A binder to the transcriptional repressor NrdR from Alphaproteobacteria faces a mixed chemical problem at this site. The target's helices expose valine, isoleucine, leucine and phenylalanine side chains among lysines, arginines and aspartates. A partner has to cover the nonpolar groups while leaving the charged ones paired or in water.

The target sequence: MRCPFCSNNNTAVKDSRTTDDQTSIRRRRVCDACGSRFTTFEHVQLRDLNVLKRDGRMQPFDRDKVKKAILKSVHKRQITHEQVEKLVTSIARQLELLGEPEIKSTIIGEMVLESLNEIDSVSYIRFASVYQDFKNIDDFVDILSNIKPKK

The starting binder, a minibinder of 92 residues: GFDDLYELLDEIDGDSFLLISYNAETKERESKTVNSKDEVIAYAEELKEKYGAEEIDSFVNEREGDEGEMIAVLFYKEDGNIALLLVIKKLN

Folding the sequences together gives this model.
Amino acid sequence: MRCPFCSNNNTAVKDSRTTDDQTSIRRRRVCDACGSRFTTFEHVQLRDLNVLKRDGRMQPFDRDKVKKAILKSVHKRQITHEQVEKLVTSIARQLELLGEPEIKSTIIGEMVLESLNEIDSVSYIRFASVYQDFKNIDDFVDILSNIKPKK
Amino acid sequence: GFDDLYELLDEIDGDSFLLISYNAETKERESKTVNSKDEVIAYAEELKEKYGAEEIDSFVNEREGDEGEMIAVLFYKEDGNIALLLVIKKLN
Repeated sequence: MRCPFCSNNNTAVKDSRTTDDQTSIRRRRVCDACGSRFTTFEHVQLRDLNVLKRDGRMQPFDRDKVKKAILKSVHKRQITHEQVEKLVTSIARQLELLGEPEIKSTIIGEMVLESLNEIDSVSYIRFASVYQDFKNIDDFVDILSNIKPKK
Repeated sequence: GFDDLYELLDEIDGDSFLLISYNAETKERESKTVNSKDEVIAYAEELKEKYGAEEIDSFVNEREGDEGEMIAVLFYKEDGNIALLLVIKKLN
């Protein structure tokens, strides 16, 4: 696997463990060239997923794109990268189980919103503000009724 | 906290802001224009004290283009419910 720091192709696996939920393999890797350490996750993919964008274009489901969007929403919150990984894995599995050859991008966004509302209200509002393109205070006011109490 | 709000404001180029507050209990709104980042902070501190909020969380609503950025500030009561929403929009 290519090193993400120096692009050398010779990286060694030093440790492999299943994740706590046993659905993935976490691997600790070391680059032979620069000595950098990094972690990779190996996930099951049951089938190819294709996403129908709002503009009508088709694109493969991009797990990293969804993860990046969630990470922006949970920035500086008490939510770990491991929790985000579990969330993205759950969404990918739900999409695979729908059995549809084409997945509307709006369904992916709705799944993320539903999950974040259960986890953290600030993250929920942040994601909603981008996903639904909030333009003014009325958009924020409208979503306040959906927020679960902070406990 | 307010440290996060300071950091968000520091990243915004400009000194003129529209402040819109919404009381979640009474559903009343107020708006105010201020001409400095210090005035934004002062207003947020005033709101926190006036409504007895225990905690605040702030974040940027990132949008594409020059006009999209807003800062949202959520004010929480002791019971965890939102007392007040403040939206901060750059005017210049």

Every structure here is modelled, and each stated effect on binding comes from a computed interface score rather than an experiment.

The binder lays its β-sheet across target Val122, Ile125, Ile137, Phe140, Val141 and Leu144, with salt bridges around the rim. Each variant is made from the reference, the best design so far, and compared with it.

## Variant 1: the second helix

Glu39Ala leaves the score about level. Neither the glutamate nor the alanine makes steady contact with the target from the binder's second helix, so removing this charge probably matters little to the interface. The starting design remains the reference.

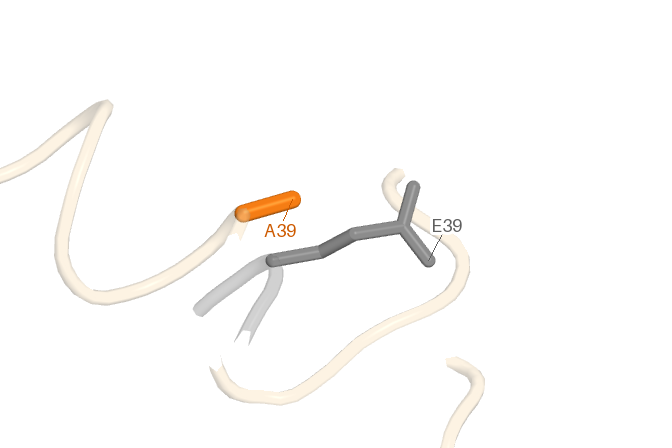
Glu39Ala has no target residue near enough to draw; in the close-ups, old side chains are gray, new ones orange and target residues blue. Dashes in these pictures mark polar contacts in a single prediction; the text counts only contacts that most of the models share.

## Variant 2: a loop and strand 4

Asn61Asp + Ala72Ser is far inferior by the score and is dropped. In the reference, the binder's loop residue Asn61 hydrogen-bonds to target Ser129 and the backbone of Phe134, and both it and binder Ala72 lie against target Phe140. The variant cannot be placed on the target with confidence. A charge and a hydroxyl beside an aromatic ring may be costly to strip of water, but their effects cannot be separated.

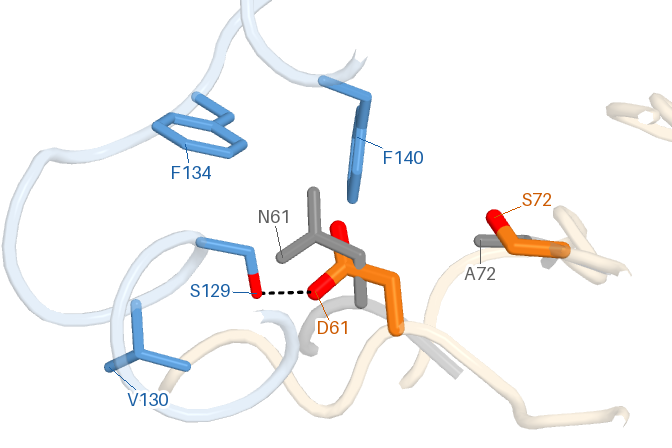
Asn61Asp + Ala72Ser, with target Ser129, Val130, Phe134 and Phe140.

## Variant 3: strand 1

By the score, Ile20Asp is superior, and it becomes the reference. Old and new side chains both touch target Ile137. Elsewhere, binder Lys89 gains a hydrogen bond to the backbone of target Lys135, and binder Ile82 replaces Leu85 against target Leu144, while binder Asn61 loses its hydrogen bond to target Ser129. An aspartate is an unlikely partner for isoleucine, and the local contacts do not explain the gain; a small shift of the whole binder may.

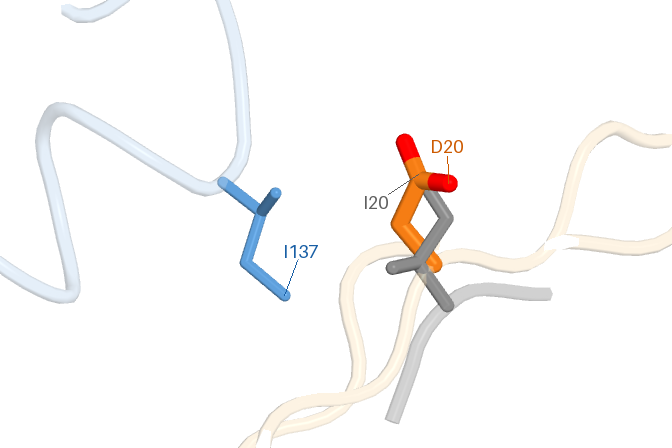
Ile20Asp, with target Ile137.

## Variant 4: two loop charges

Asp15Asn + Glu64Lys scores much like the reference and is not kept. Neither binder loop position holds a steady target contact before or after, which may be why the shift toward positive charge has so little effect. Binder Asn61 regains its hydrogen bond to target Ser129, without evident benefit.

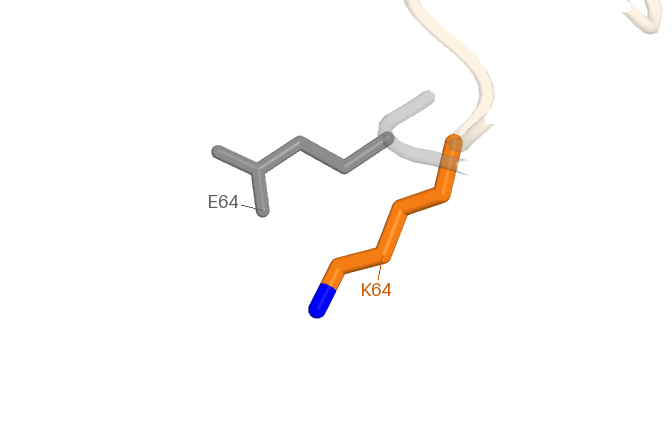
Glu64Lys, with no target residue close enough to draw.

## Variant 5: the amino terminus

Phe2Leu makes no appreciable difference to the score. Both side chains lack a lasting contact with the target, and although binder Ile82 slips away from target Leu144, the predicted binding is much the same. The reference stands.

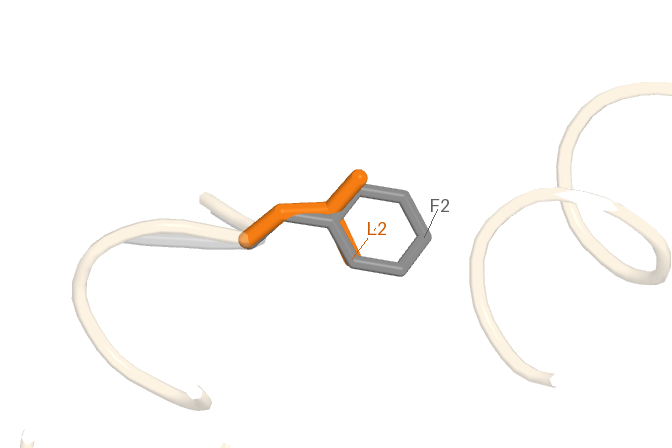
Phe2Leu, too far from the target for any of its residues to be drawn.

## Variant 6: a loop and strand 5

Ala24Ile + Val87Trp proves far inferior by the score and is set aside. Binder Ile24 rests on target Leu144, which the alanine only grazed, and Trp87 meets target Ile137 and Phe140 just as the valine did. However, binder Asn61, Met70 and Ile82 lose their packing on target Ser129, Phe140 and Leu144, respectively. The added bulk may prop the surfaces apart.

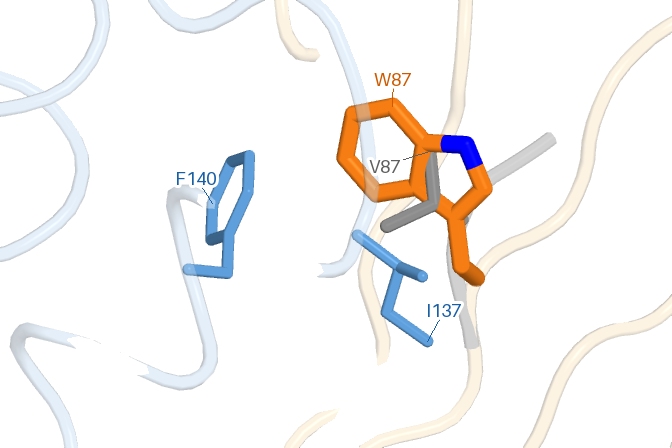
Val87Trp, with target Ile137 and Phe140.

## Variant 7: a loop and strand 4

The score rates Glu64Lys + Tyr76Glu as superior, and both changes enter the reference. Binder Lys64 only brushes target Asp133, and Glu76 gives up the tyrosine's contact with target Lys150. Nearby, binder Ile56 and Leu85 gain packing on target Val122 and Val141, and binder Asn81 hydrogen-bonds to the backbone of target Lys150. Binder Asp57 loses its salt bridge to target Arg77, and binder Phe59 leaves target Ile125.

Removing the ring may let this end of the sheet settle differently. Glu64Lys did little in variant 4, which points toward Tyr76Glu, but that change is not tested alone.

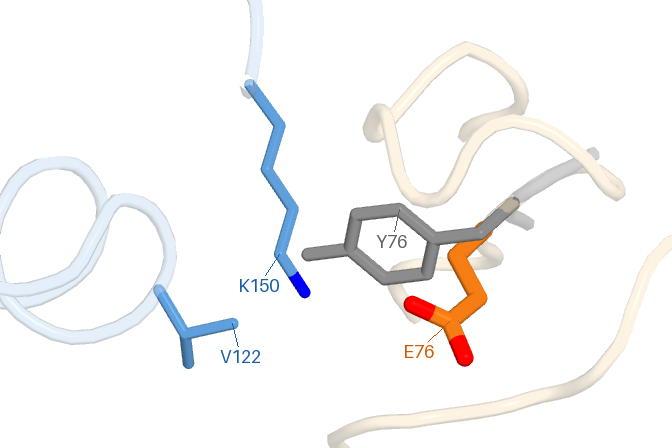
Tyr76Glu, with target Val122 and Lys150.

## Variant 8: strand 5

Val87Trp, now by itself, is inferior by the score and is discarded. The indole keeps the valine's contacts with target Ile137 and Phe140 and also reaches Asn136. Meanwhile, binder Arg63 and Met70 lose contacts with target Phe134, and binder Asn61 moves from target Ser129 to Phe140. Tryptophan seems to disturb its neighbours at a spot that valine already fills, which also fits variant 6.

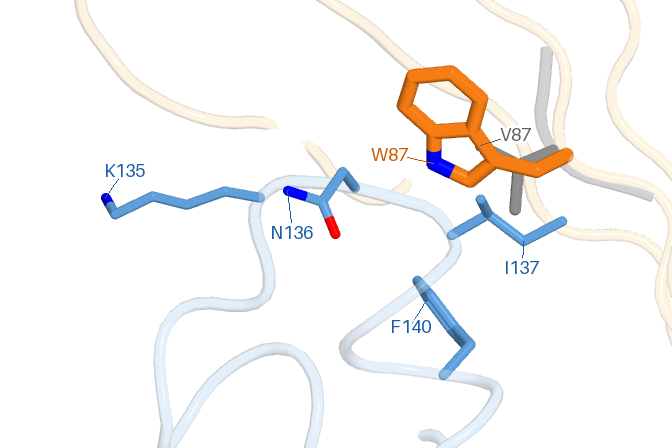
Val87Trp, with target Lys135, Asn136, Ile137 and Phe140.

## Variant 9: the loop before strand 4

With Lys64Pro + Glu69Asp, the score is essentially unchanged. Proline removes the binder's faint contact with target Asp133, and neither acid at binder position 69 engages the target steadily. The lysine thus appears to contribute little, though it stays in the reference.

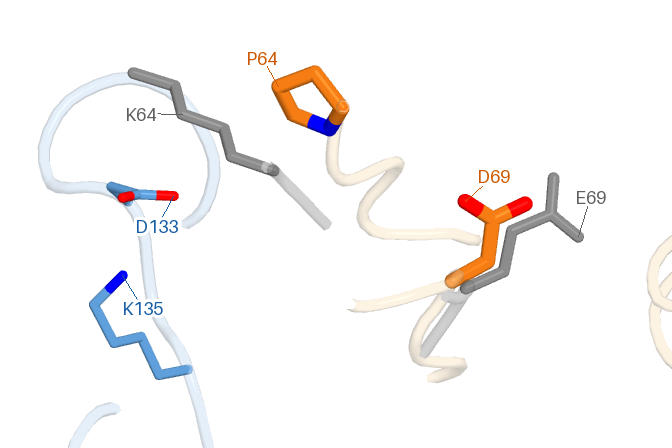
Lys64Pro + Glu69Asp, with target Asp133 and Lys135.

## Variant 10: strand 3

Phe59Tyr is on a par with the reference by the score and is not adopted. The binder's ring still lies against target Arg126, although it no longer touches target Phe140. Aromatic rings pack well against arginine, and retaining that pairing may be why the hydroxyl is tolerated.

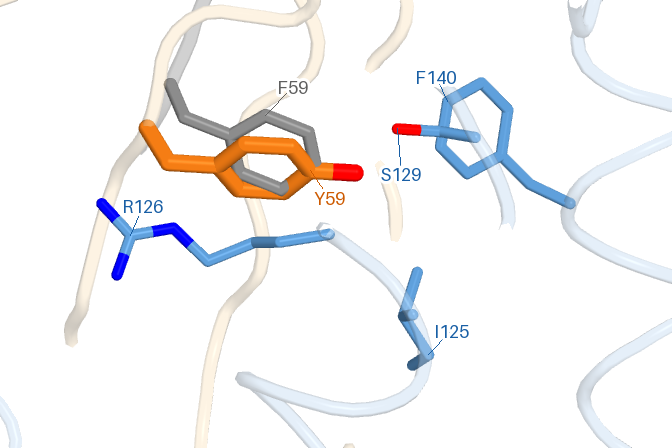
Phe59Tyr, with target Ile125, Arg126, Ser129 and Phe140.

## Variant 11: the loop before strand 5

Ile82Ser is inferior by the score, so the isoleucine stays. Binder Ile82 covers target Ser121 and Leu144, whereas the small, polar serine holds no steady contact. Binder Leu85 also loses target Val141 and Leu144, and binder Asn81 loses its hydrogen bond to target Lys150. The isoleucine probably steadies this whole stretch against the target.

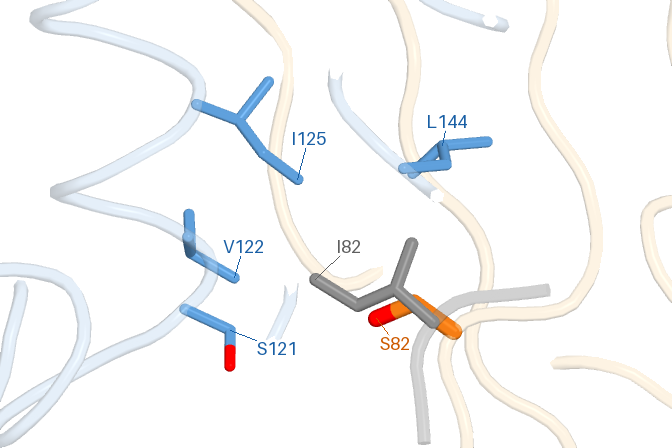
Ile82Ser, with target Ser121, Val122, Ile125 and Leu144.

## Variant 12: a loop glycine and strand 5

By the score, Gly80Ala + Leu85Arg is far inferior, and neither change is kept. Binder Gly80 barely reaches target Lys150, but Leu85 sits among target Ile137, Phe140, Val141 and Leu144. The variant has no reliable modelled position on the target. Burying an arginine in this nonpolar cluster is the likelier cause, although replacing glycine could also strain the loop.

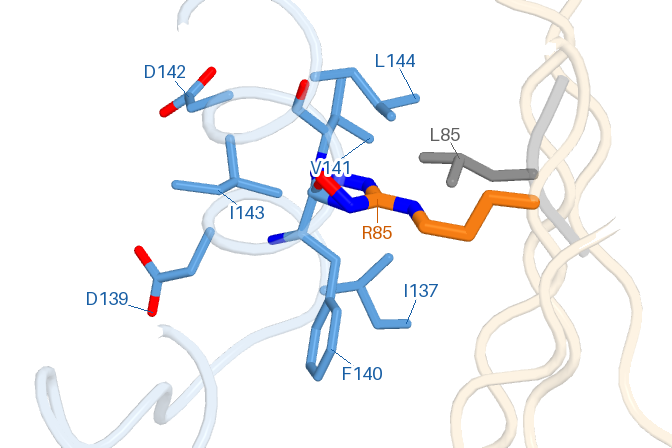
Leu85Arg, with target Ile137, Phe140, Val141, Leu144 and their neighbours.

## Variant 13: a loop and strand 5

Asn61Pro + Leu85Val comes out superior by the score and becomes the reference. Binder Pro61 rests on target Ser129, as the asparagine did. The shorter Val85 keeps target Phe140 and Leu144 but releases Ile137 and Val141, and binder Ala24 now packs against target Leu144. Binder Arg63 loses its hydrogen bond to target Phe134, but also moves away from the like charge of target Lys135.

Proline may stiffen the loop, valine suits a β-strand, and charge repulsion may be eased. The credit cannot be divided between the two changes.

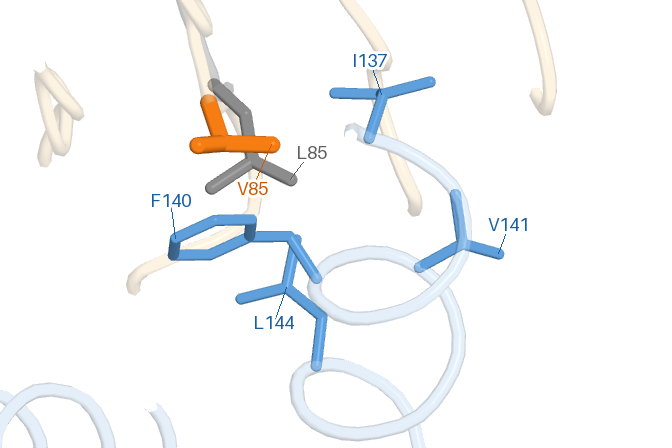
Leu85Val, with target Ile137, Phe140, Val141 and Leu144.

## Variant 14: strand 3 and a loop

Asp57Ser + Glu78Pro roughly ties with the reference, which is retained. Binder Asp57 touches target Val122 and forms a salt bridge with Arg126; serine instead hydrogen-bonds to target Arg77. Binder position 78 has no steady contact in either form. Binder Glu76 now pairs with target Arg77 but approaches the like-charged Asp120, and some packing on target Val122 and Leu144 is lost. These gains and losses seem to cancel.

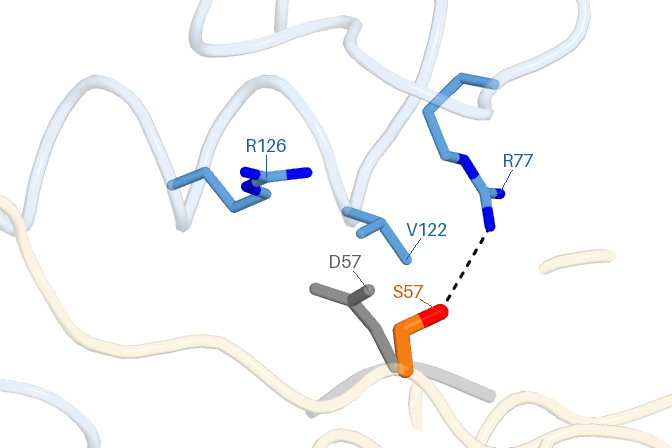
Asp57Ser, with target Arg77, Val122 and Arg126.

## Variant 15: strands 1 and 3

The score finds Tyr22Leu + Phe59Trp inferior, and the pair is dropped. Binder Leu22 keeps the tyrosine's contacts with target Ile137, Val141 and Leu144 and adds Phe140. Binder Trp59 extends beyond target Arg126 to Ile125 and Phe140, and hydrogen-bonds to Ser129. Yet binder Ala72 loses target Phe140, and binder Ile82 loses target Ser121 and Val122. The new contacts may come at the expense of better ones, though neither change can be blamed individually.

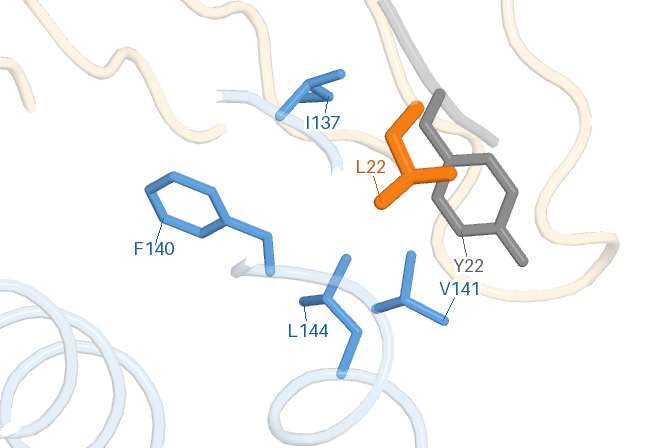
Tyr22Leu, with target Ile137, Phe140, Val141 and Leu144.

## Variant 16: strand 3

Phe59Ile is inferior by the score and is not carried forward. The binder's isoleucine scarcely reaches target Arg126, on which the phenylalanine lay, and binder Ile82 takes over from Ala24 against target Leu144. Since tyrosine was tolerated, this position seems to need the reach and flat face of a six-membered aromatic ring, beyond nonpolar character alone.

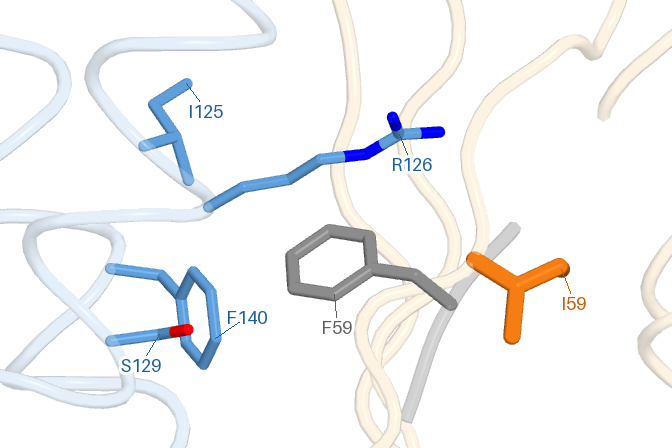
Phe59Ile, with target Ile125, Arg126, Ser129 and Phe140.

## Variant 17: strand 3 and the loop before strand 5

Ile56Phe + Ile82Arg is far inferior by the score, leaving the reference in place. Binder Phe56 keeps target Val122 and adds Arg77. Binder Arg82 abandons the isoleucine's packing on target Ser121, Val122 and Ile125, hydrogen-bonds to Ser121 instead, and lies against the like-charged target Lys150. Lost nonpolar cover would agree with the Ile82Ser result, and repulsion may add to it, although Phe56 could also contribute.

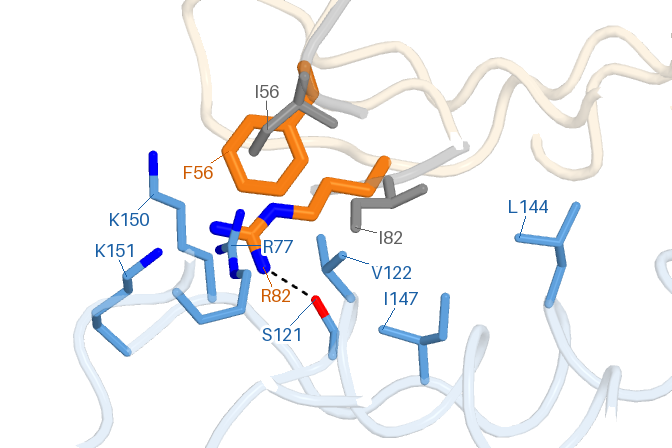
Ile56Phe + Ile82Arg, with target Arg77, Ser121, Val122, Leu144 and Lys150 among the residues drawn.

## What the target asks of a binder

The best design is variant 13, which carries Ile20Asp + Asn61Pro + Glu64Lys + Tyr76Glu + Leu85Val. It is far superior to the start by the score, and its interface is predicted with confidence.

Its sequence: GFDDLYELLDEIDGDSFLLDSYNAETKERESKTVNSKDEVIAYAEELKEKYGAEEIDSFVPERKGDEGEMIAVLFEKEDGNIALVLVIKKLN

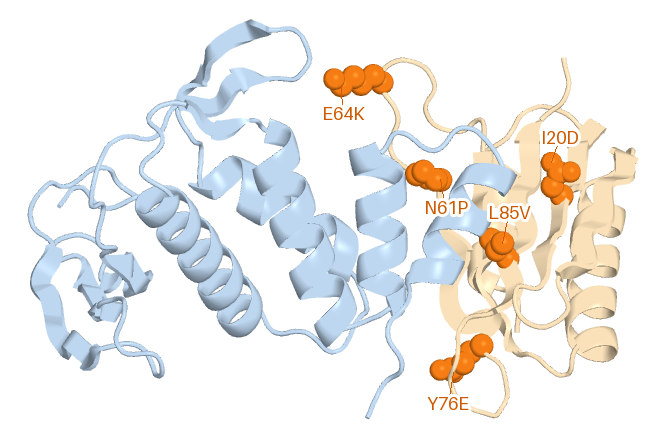
The final complex, with the target pale blue, the binder pale orange and the side chains that differ from the start as orange spheres.

The predictions favor compact nonpolar side chains over the target's helices. Binder Val85 and Val87, together with Tyr22, Ala24, Met70 and Ala72, cover the target patch of Ile137, Phe140, Val141 and Leu144. Binder Ile82, with Ile56 and Leu74, covers the region of target Val122 and Ile125. Binder position 59 does best with phenylalanine or tyrosine against target Arg126, and proline at 61 sits comfortably on target Ser129.

Charges are best placed around the rim, where binder Arg29, Asp57 and Glu62 pair with target Asp138, Arg126 and Lys72, although the Asp57 bridge appears replaceable. Binder Asp20 is favored over isoleucine for reasons the contacts leave unclear.

The predictions disfavor tryptophan at binder position 87, serine at 82 and isoleucine at 59. Paired changes also caution against arginine at 82 or 85, and against combining aspartate at 61 with serine at 72. Touching more target residues is no assurance of better predicted binding when a larger side chain displaces its neighbours.